# Minibinder design against a Halobaculum DUF6176 family protein

The starting design is a helical minibinder of 74 residues that lies across helices, strands and an acidic loop of its target, a DUF6176 family protein from an unclassified Halobaculum. Every structure and outcome here is computed, and none rests on a binding measurement.

Target sequence: MADVVSTRERVEPGCEDRLREWMAEVKRRESEAMETLAHEGMVAEAAFLDEQPEATYLMYYMEAEDLDEVYEAFRSSPYEIDREHAAVVDEVLADDQPDEQPELLCHAVNGGAVDERDGGFSPGGVESDGAGSDGVESSGAESRESEDGADDE

Starting design: SERELLLAIERVLSFARNREELEGRFRELLEEHGEAALRIAREILAFPGYRRFFPRSLPRRIVRFGEEWLRENR

Predicted complex (target, then binder):
Amino acid sequence: MADVVSTRERVEPGCEDRLREWMAEVKRRESEAMETLAHEGMVAEAAFLDEQPEATYLMYYMEAEDLDEVYEAFRSSPYEIDREHAAVVDEVLADDQPDEQPELLCHAVNGGAVDERDGGFSPGGVESDGAGSDGVESSGAESRESEDGADDE
Amino acid sequence: SERELLLAIERVLSFARNREELEGRFRELLEEHGEAALRIAREILAFPGYRRFFPRSLPRRIVRFGEEWLRENR
Repeated sequence: MADVVSTRERVEPGCEDRLREWMAEVKRRESEAMETLAHEGMVAEAAFLDEQPEATYLMYYMEAEDLDEVYEAFRSSPYEIDREHAAVVDEVLADDQPDEQPELLCHAVNGGAVDERDGGFSPGGVESDGAGSDGVESSGAESRESEDGADDE
Repeated sequence: SERELLLAIERVLSFARNREELEGRFRELLEEHGEAALRIAREILAFPGYRRFFPRSLPRRIVRFGEEWLRENR
């Protein structure tokens, strides 16, 4: 049903912070970024920085109903943030990349949970996933309450 | 149609797992569509933003493969 891919590309040595800065910039421009994902039809996307002894890699996870249509929308995008993104990945990714790509072994979607999840950027990949760090977010305005707590969103 | 060929090439770039699969699937498109497949692959390579979706090696590989294939099959 959905297209799901992951990529893993070596980052040009010395460009790691440029990439971090770009991703932070994208998150600060959340409204514009979310508009572009809606325009593309991207269902979910994640970017990881994978630092290994021999090199650092940028990994993407992408999920869409039709990923080639997402690519075409990106290529013809009217949004400036997309052109900025294109320039950044062109700058920070090394020229020499392996031909081998990750194999998708399994993809499961919990439809009930997805319906309850807000759109937007997640807090990031750190493990302090909410151990109540912000206390009781007044998310439960007085409604049901507790329900929210655990789900790390 | 040319749009169908474009989308097919993009699917090859997205889903081929290694060089052999990449070249094999692209060869099929070259056999069916000839120089049009190579032209489209070059257009993909010319758009810097392709790197968001495809590792740089893959579009370069199919362009090189297509150039060699056409030279040998003309």

The binder's first helix runs along the target's Asp68, Tyr71 and Glu72. In its fourth helix, Phe53 sits among the target's Met62, Leu67, Val70, Tyr71 and Phe74, while Arg52 forms salt bridges with the target's Glu40 and Glu45. Its fifth helix follows the target's loop from Asp95 to Gln101.

Each mutant is compared with the parent sequence, the best design up to that point. Residues belong to the binder unless identified as the target's.

Mutant 1. R3N with Y50L ranks far worse. In the first helix, Arg3 gives up its salt bridge to the target's Glu69, and asparagine instead hydrogen bonds to the target's Glu72. In the fourth helix, Tyr50 rests against the target's Tyr71, whereas leucine only grazes the target's Phe74 and Arg75. Losing either the charge or the ring could be responsible.

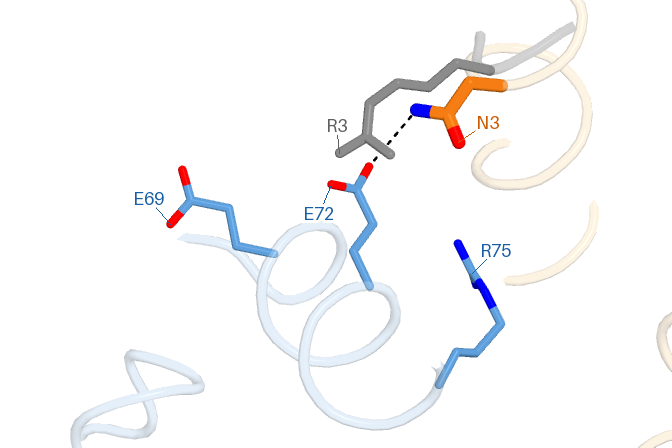
R3N near the target's Glu69, Glu72 and Arg75, with the old side chain in gray, the new one in orange and target residues in blue. The close-ups each come from a single predicted structure, whose polar contacts are dashed; a bond that most other predictions lack is treated as absent in the text.

Mutant 2. Combining N18Y and F53Y gives a much worse ranking. Asn18, in a loop, has little contact with the target, while Phe53 fills a hydrophobic pocket. The mutant cannot be placed reliably, so its contacts are unknown. An added hydroxyl may suit that pocket poorly, but the replacements are not tested separately.

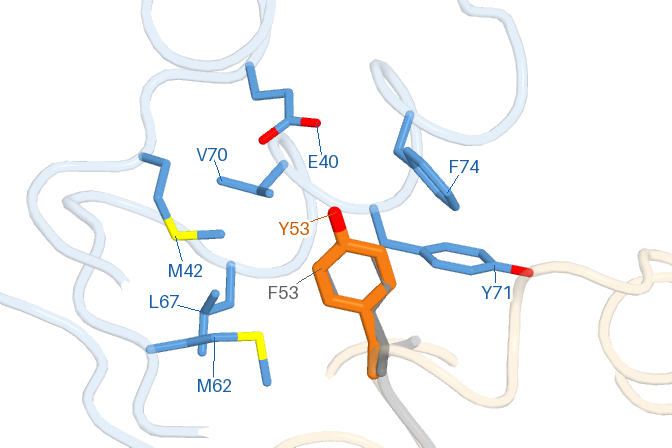
F53Y among the target's Met62, Leu67, Val70, Tyr71 and Phe74.

Mutant 3. L58R ranks better and becomes the parent sequence. In the fifth helix, Leu58 lies against the target's Asp99 and Gln101. Arginine keeps the glutamine contact and adds a hydrogen bond to the backbone of that aspartate. A positive hydrogen-bond donor plausibly suits this acidic loop better than a hydrocarbon. Contacts also shift along the first helix, where Leu6 now meets the target's Arg75.

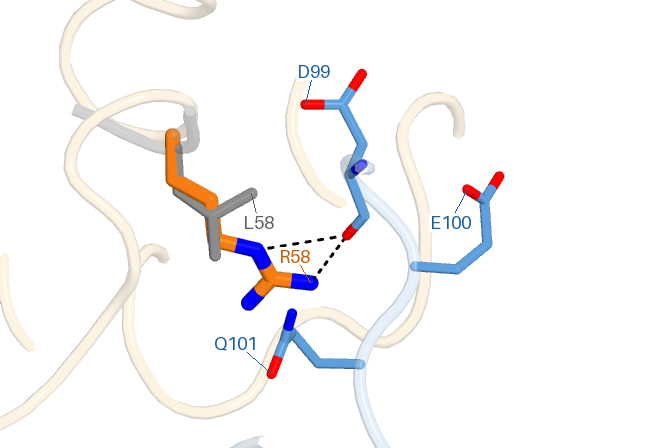
L58R beside the target's Asp99, Glu100 and Gln101.

Mutant 4. With R17K and Y50K, the design ranks far worse. In the parent, the loop residue Arg17 forms a salt bridge with the target's Glu103 and a backbone hydrogen bond with the target's Gln101, and Tyr50 leans on the target's Arg75. The mutant has no dependable pose. Lys50 might be repelled by that arginine, although no contacts are available to show it.

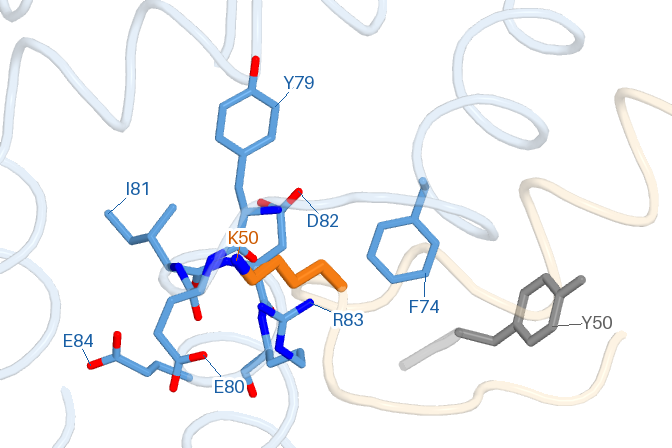
Y50K superimposed on the parent's pose, with the target's Phe74 and Tyr79 through Glu84.

Mutant 5. The pair E10Q and R17K also ranks much worse. In the first helix, Glu10 has a salt bridge with the target's Arg75, which neutral glutamine cannot keep. Lys17 still touches the target's Glu103 but loses both the salt bridge and the backbone hydrogen bond. Keeping a positive charge thus does not preserve arginine's contacts, and either replacement may contribute to the drop.

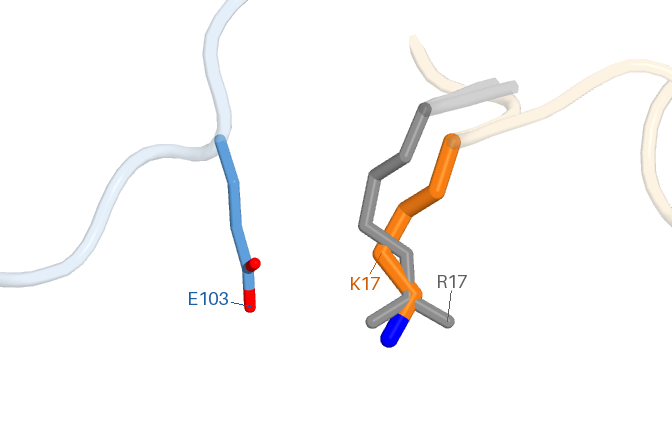
R17K next to the target's Glu103.

Mutant 6. F54Y alone ranks worse. Phe54, in the loop after the fourth helix, just brushes the target's Thr7, and tyrosine makes only glancing contact with the target's Glu9, Tyr71 and Gln101. Neighbouring Pro55 loses its contact with that glutamine. The hydroxyl may disturb the loop without gaining a partner.

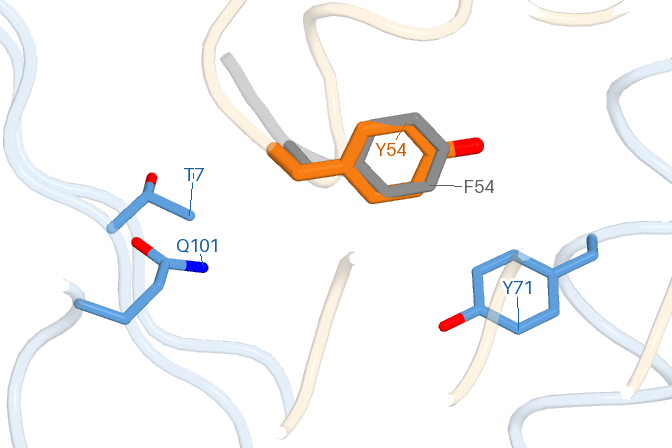
F54Y with the target's Thr7, Tyr71 and Gln101.

Mutant 7. On its own, L6V produces a far worse ranking. Leu6 reaches the target's Arg75 from the first helix, while the shorter valine scarcely touches the target's Glu72. Glu10 loses its salt bridge and ends up near that same glutamate, like charge beside like charge. In this parent, leucine appears to help position the helix.

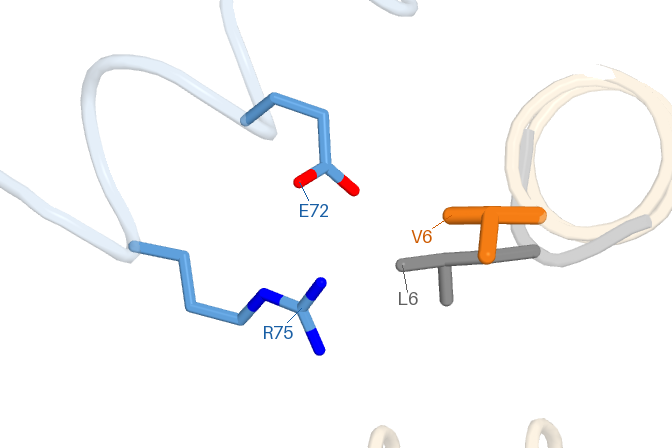
L6V near the target's Glu72 and Arg75.

Mutant 8. R52Y plus F54Y ranks far worse. Tyr52 touches the target's Tyr60, Met62 and Phe74 but forfeits arginine's salt bridges to the target's Glu40 and Glu45. Tyr54 again makes little contact. The drop exceeds that of F54Y alone, suggesting that aromatic packing does not repay the lost charge at position 52.

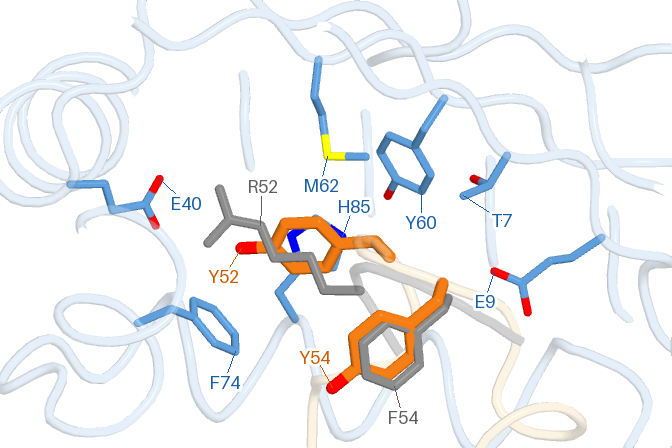
R52Y and F54Y with the target's Thr7, Glu9, Glu40, Tyr60, Met62 and Phe74.

Mutant 9. A much worse ranking follows F15M with R58A. At the end of the first helix, Phe15 covers the target's Asp3, Val5 and Leu67, and methionine retains only the valine. Ala58 has no lasting contact, so the hydrogen bond to the target's Asp99 disappears. Both replacements thin the interface, and their effects cannot be separated.

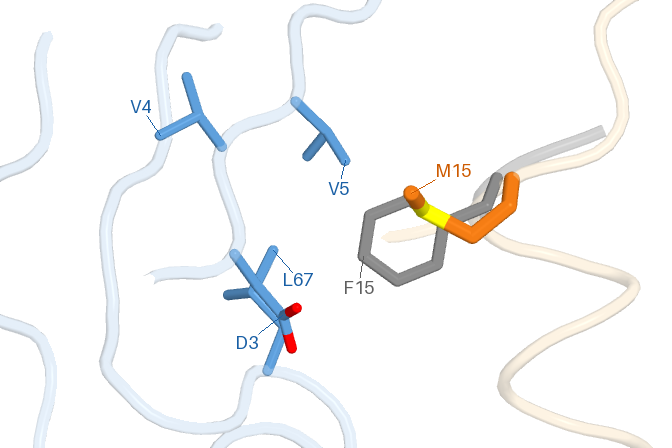
F15M beside the target's Asp3, Val4, Val5 and Leu67.

Mutant 10. S14W and F53W together rank far worse. In the first helix, Ser14 hydrogen bonds to the target's Tyr71. Tryptophan instead bonds to the target's Asp68 and reaches the target's Met62 and Leu67. Trp53 keeps phenylalanine's contacts and adds the target's Met42. Despite the extra contact, two large rings may crowd this region, since the first helix loses contacts elsewhere.

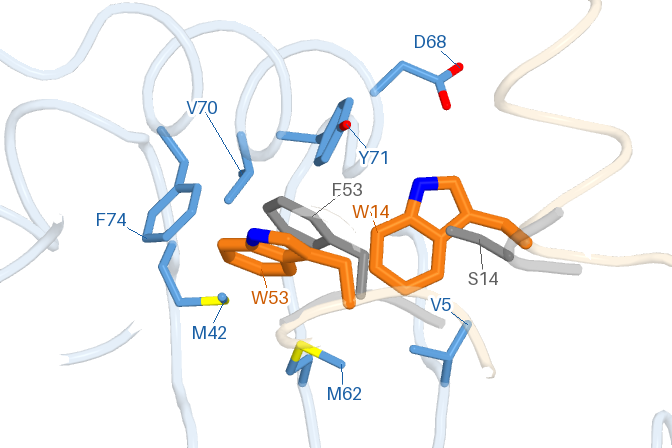
F53W and S14W with the target's Val5, Met42, Met62, Asp68, Tyr71 and Phe74.

Mutant 11. R19I ranks worse than the parent. From the second helix, both arginine and isoleucine touch the target's Asp99, but nearby Arg17 loses its backbone hydrogen bond to the target's Gln101. Removing a positive charge beside an acidic loop is a plausible cost.

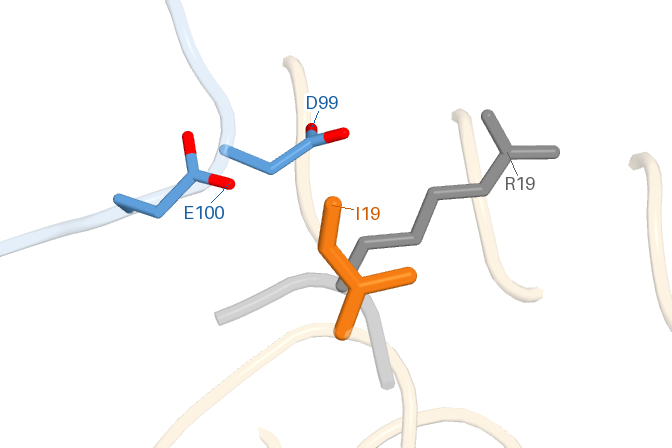
R19I near the target's Asp99 and Glu100.

Mutant 12. L6V paired with S14M ranks better, and both are carried into the new parent sequence. Val6 again loses leucine's contact with the target's Arg75. Met14 trades serine's hydrogen bond for packing against the target's Leu67 and Tyr71, and its backbone hydrogen bonds to the target's Gln101. Since L6V alone ranks far worse from the same parent, S14M accounts for the reversal. Its flexible, nonpolar side chain probably fits the edge of the hydrophobic patch.

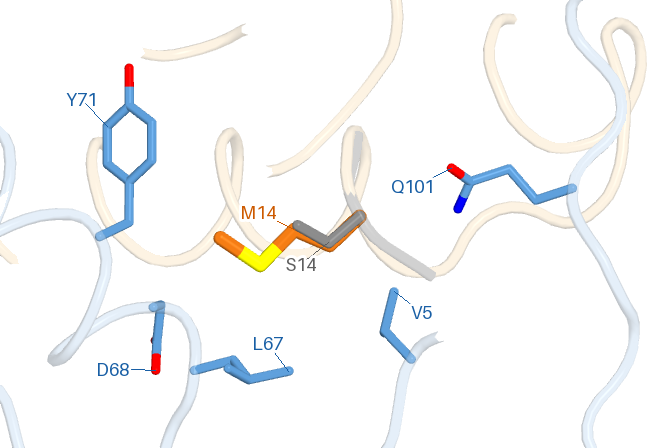
S14M with the target's Val5, Leu67, Asp68, Tyr71 and Gln101.

Mutant 13. In this background, F54Y ranks far worse. Phe54 now packs against the target's Tyr71, a contact that tyrosine barely maintains. Arg51 also loses a salt bridge to the target's Glu9. The hydroxyl may cost more here because it disrupts established ring packing.

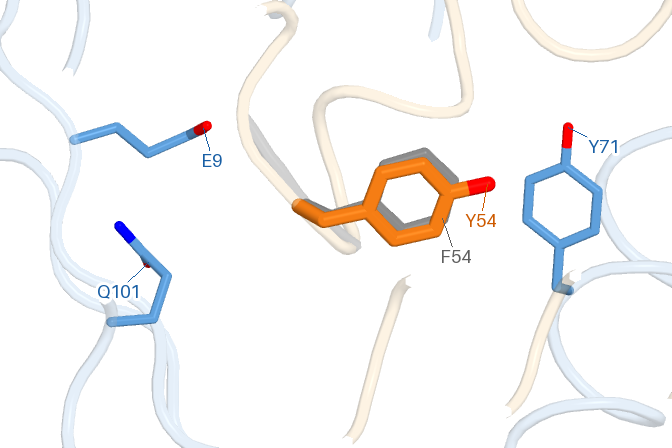
F54Y beside the target's Glu9, Tyr71 and Gln101.

Mutant 14. A16M with R19K earns a better ranking, making this the parent sequence. In the loop, Ala16 only skims the target's Gln101, and methionine makes no persistent contact. Lys19 keeps the positive charge but touches the target's Asp99 less than arginine does, while Leu22 now packs against that aspartate. The contacts do not clearly explain the gain or assign it to either replacement.

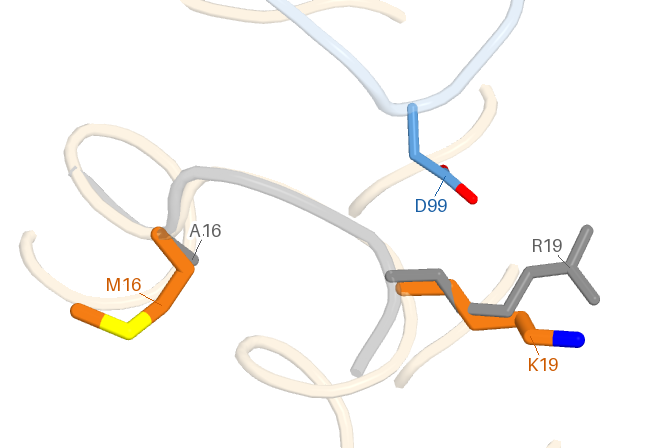
R19K and A16M with the target's Asp99.

Mutant 15. The single replacement L22N ranks much worse. In the second helix, Leu22 rests on the target's Asp99, which asparagine hardly reaches. Arg51 and Pro55 lose contacts with the same target loop. Leucine may support both the interface and the binder's own helix packing, roles less suited to a small polar residue.

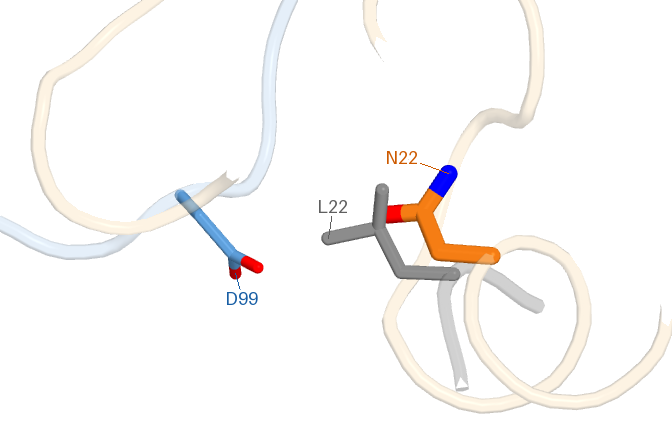
L22N next to the target's Asp99.

Mutant 16. Introducing R3N and R58E makes the design rank worse. Asn3 has no steady contact in place of arginine's salt bridge to the target's Glu69. Glu58 loses the hydrogen bond to the target's Asp99 and puts a negative charge beside it. Both replacements remove positive charge from acidic surroundings, so either could matter.

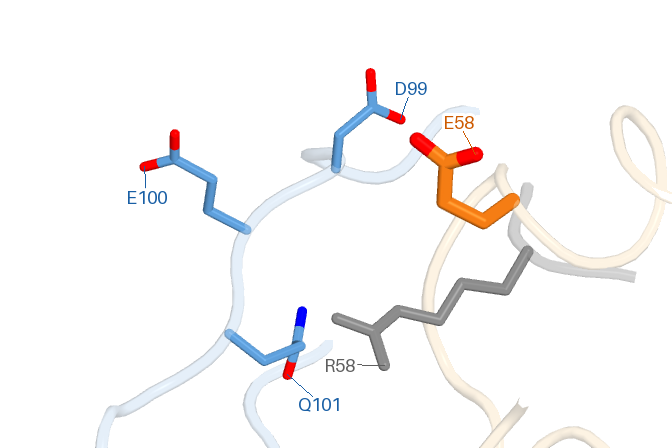
R58E beside the target's Asp99, Glu100 and Gln101.

Mutant 17. F47R with R52W ranks far worse. The loop residue Phe47 covers the target's Tyr71, Phe74 and Arg75, whereas arginine keeps only the last and brings like charges together. Trp52 packs broadly, from the target's Tyr60 to its Val89, but loses the salt bridges to the target's Glu40 and Glu45. Charge mismatch at either site may outweigh the added packing.

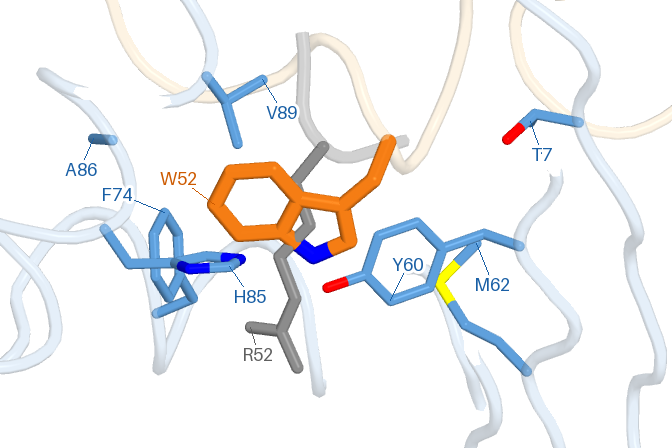
R52W among the target's Tyr60, Met62, Phe74, His85, Ala86 and Val89.

The best design overall is mutant 14, carrying L6V, S14M, A16M, R19K and L58R. It ranks far better than the starting design, and its interface is predicted with confidence.

Final design: SERELVLAIERVLMFMRNKEELEGRFRELLEEHGEAALRIAREILAFPGYRRFFPRSRPRRIVRFGEEWLRENR

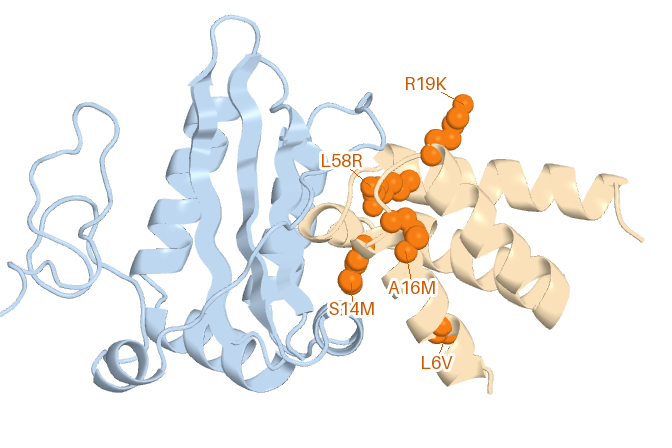
The final complex, with the target in pale blue, the binder in pale orange and side chains that differ from the start as orange spheres.

For this target, the predictions favor a hydrophobic centre surrounded by positive side chains. Phe47, Tyr50, Phe53, Phe54 and Met14 gather around the target's Tyr71, with Phe15 covering the target's Val5. The clearest preferences here are methionine at 14 and phenylalanine at 54. Valine at 6 appears in a better design only alongside Met14.

Around that centre, the predictions favor Arg52 facing the target's Glu40 and Glu45, and Arg58 and Leu22 against the target's Asp99. Position 19 appears to prefer a positive residue. Arginines at 3, 11, 17, 51, 56, 60 and 61 supply further modelled salt bridges, though none is tested alone.

The predictions disfavor tyrosine at 54, asparagine at 22 and isoleucine at 19. With less certainty, because the evidence comes from paired replacements, they also disfavor aromatics at 52, larger rings at 53, lysine at 17, and like charges facing the target's Arg75 or Asp99.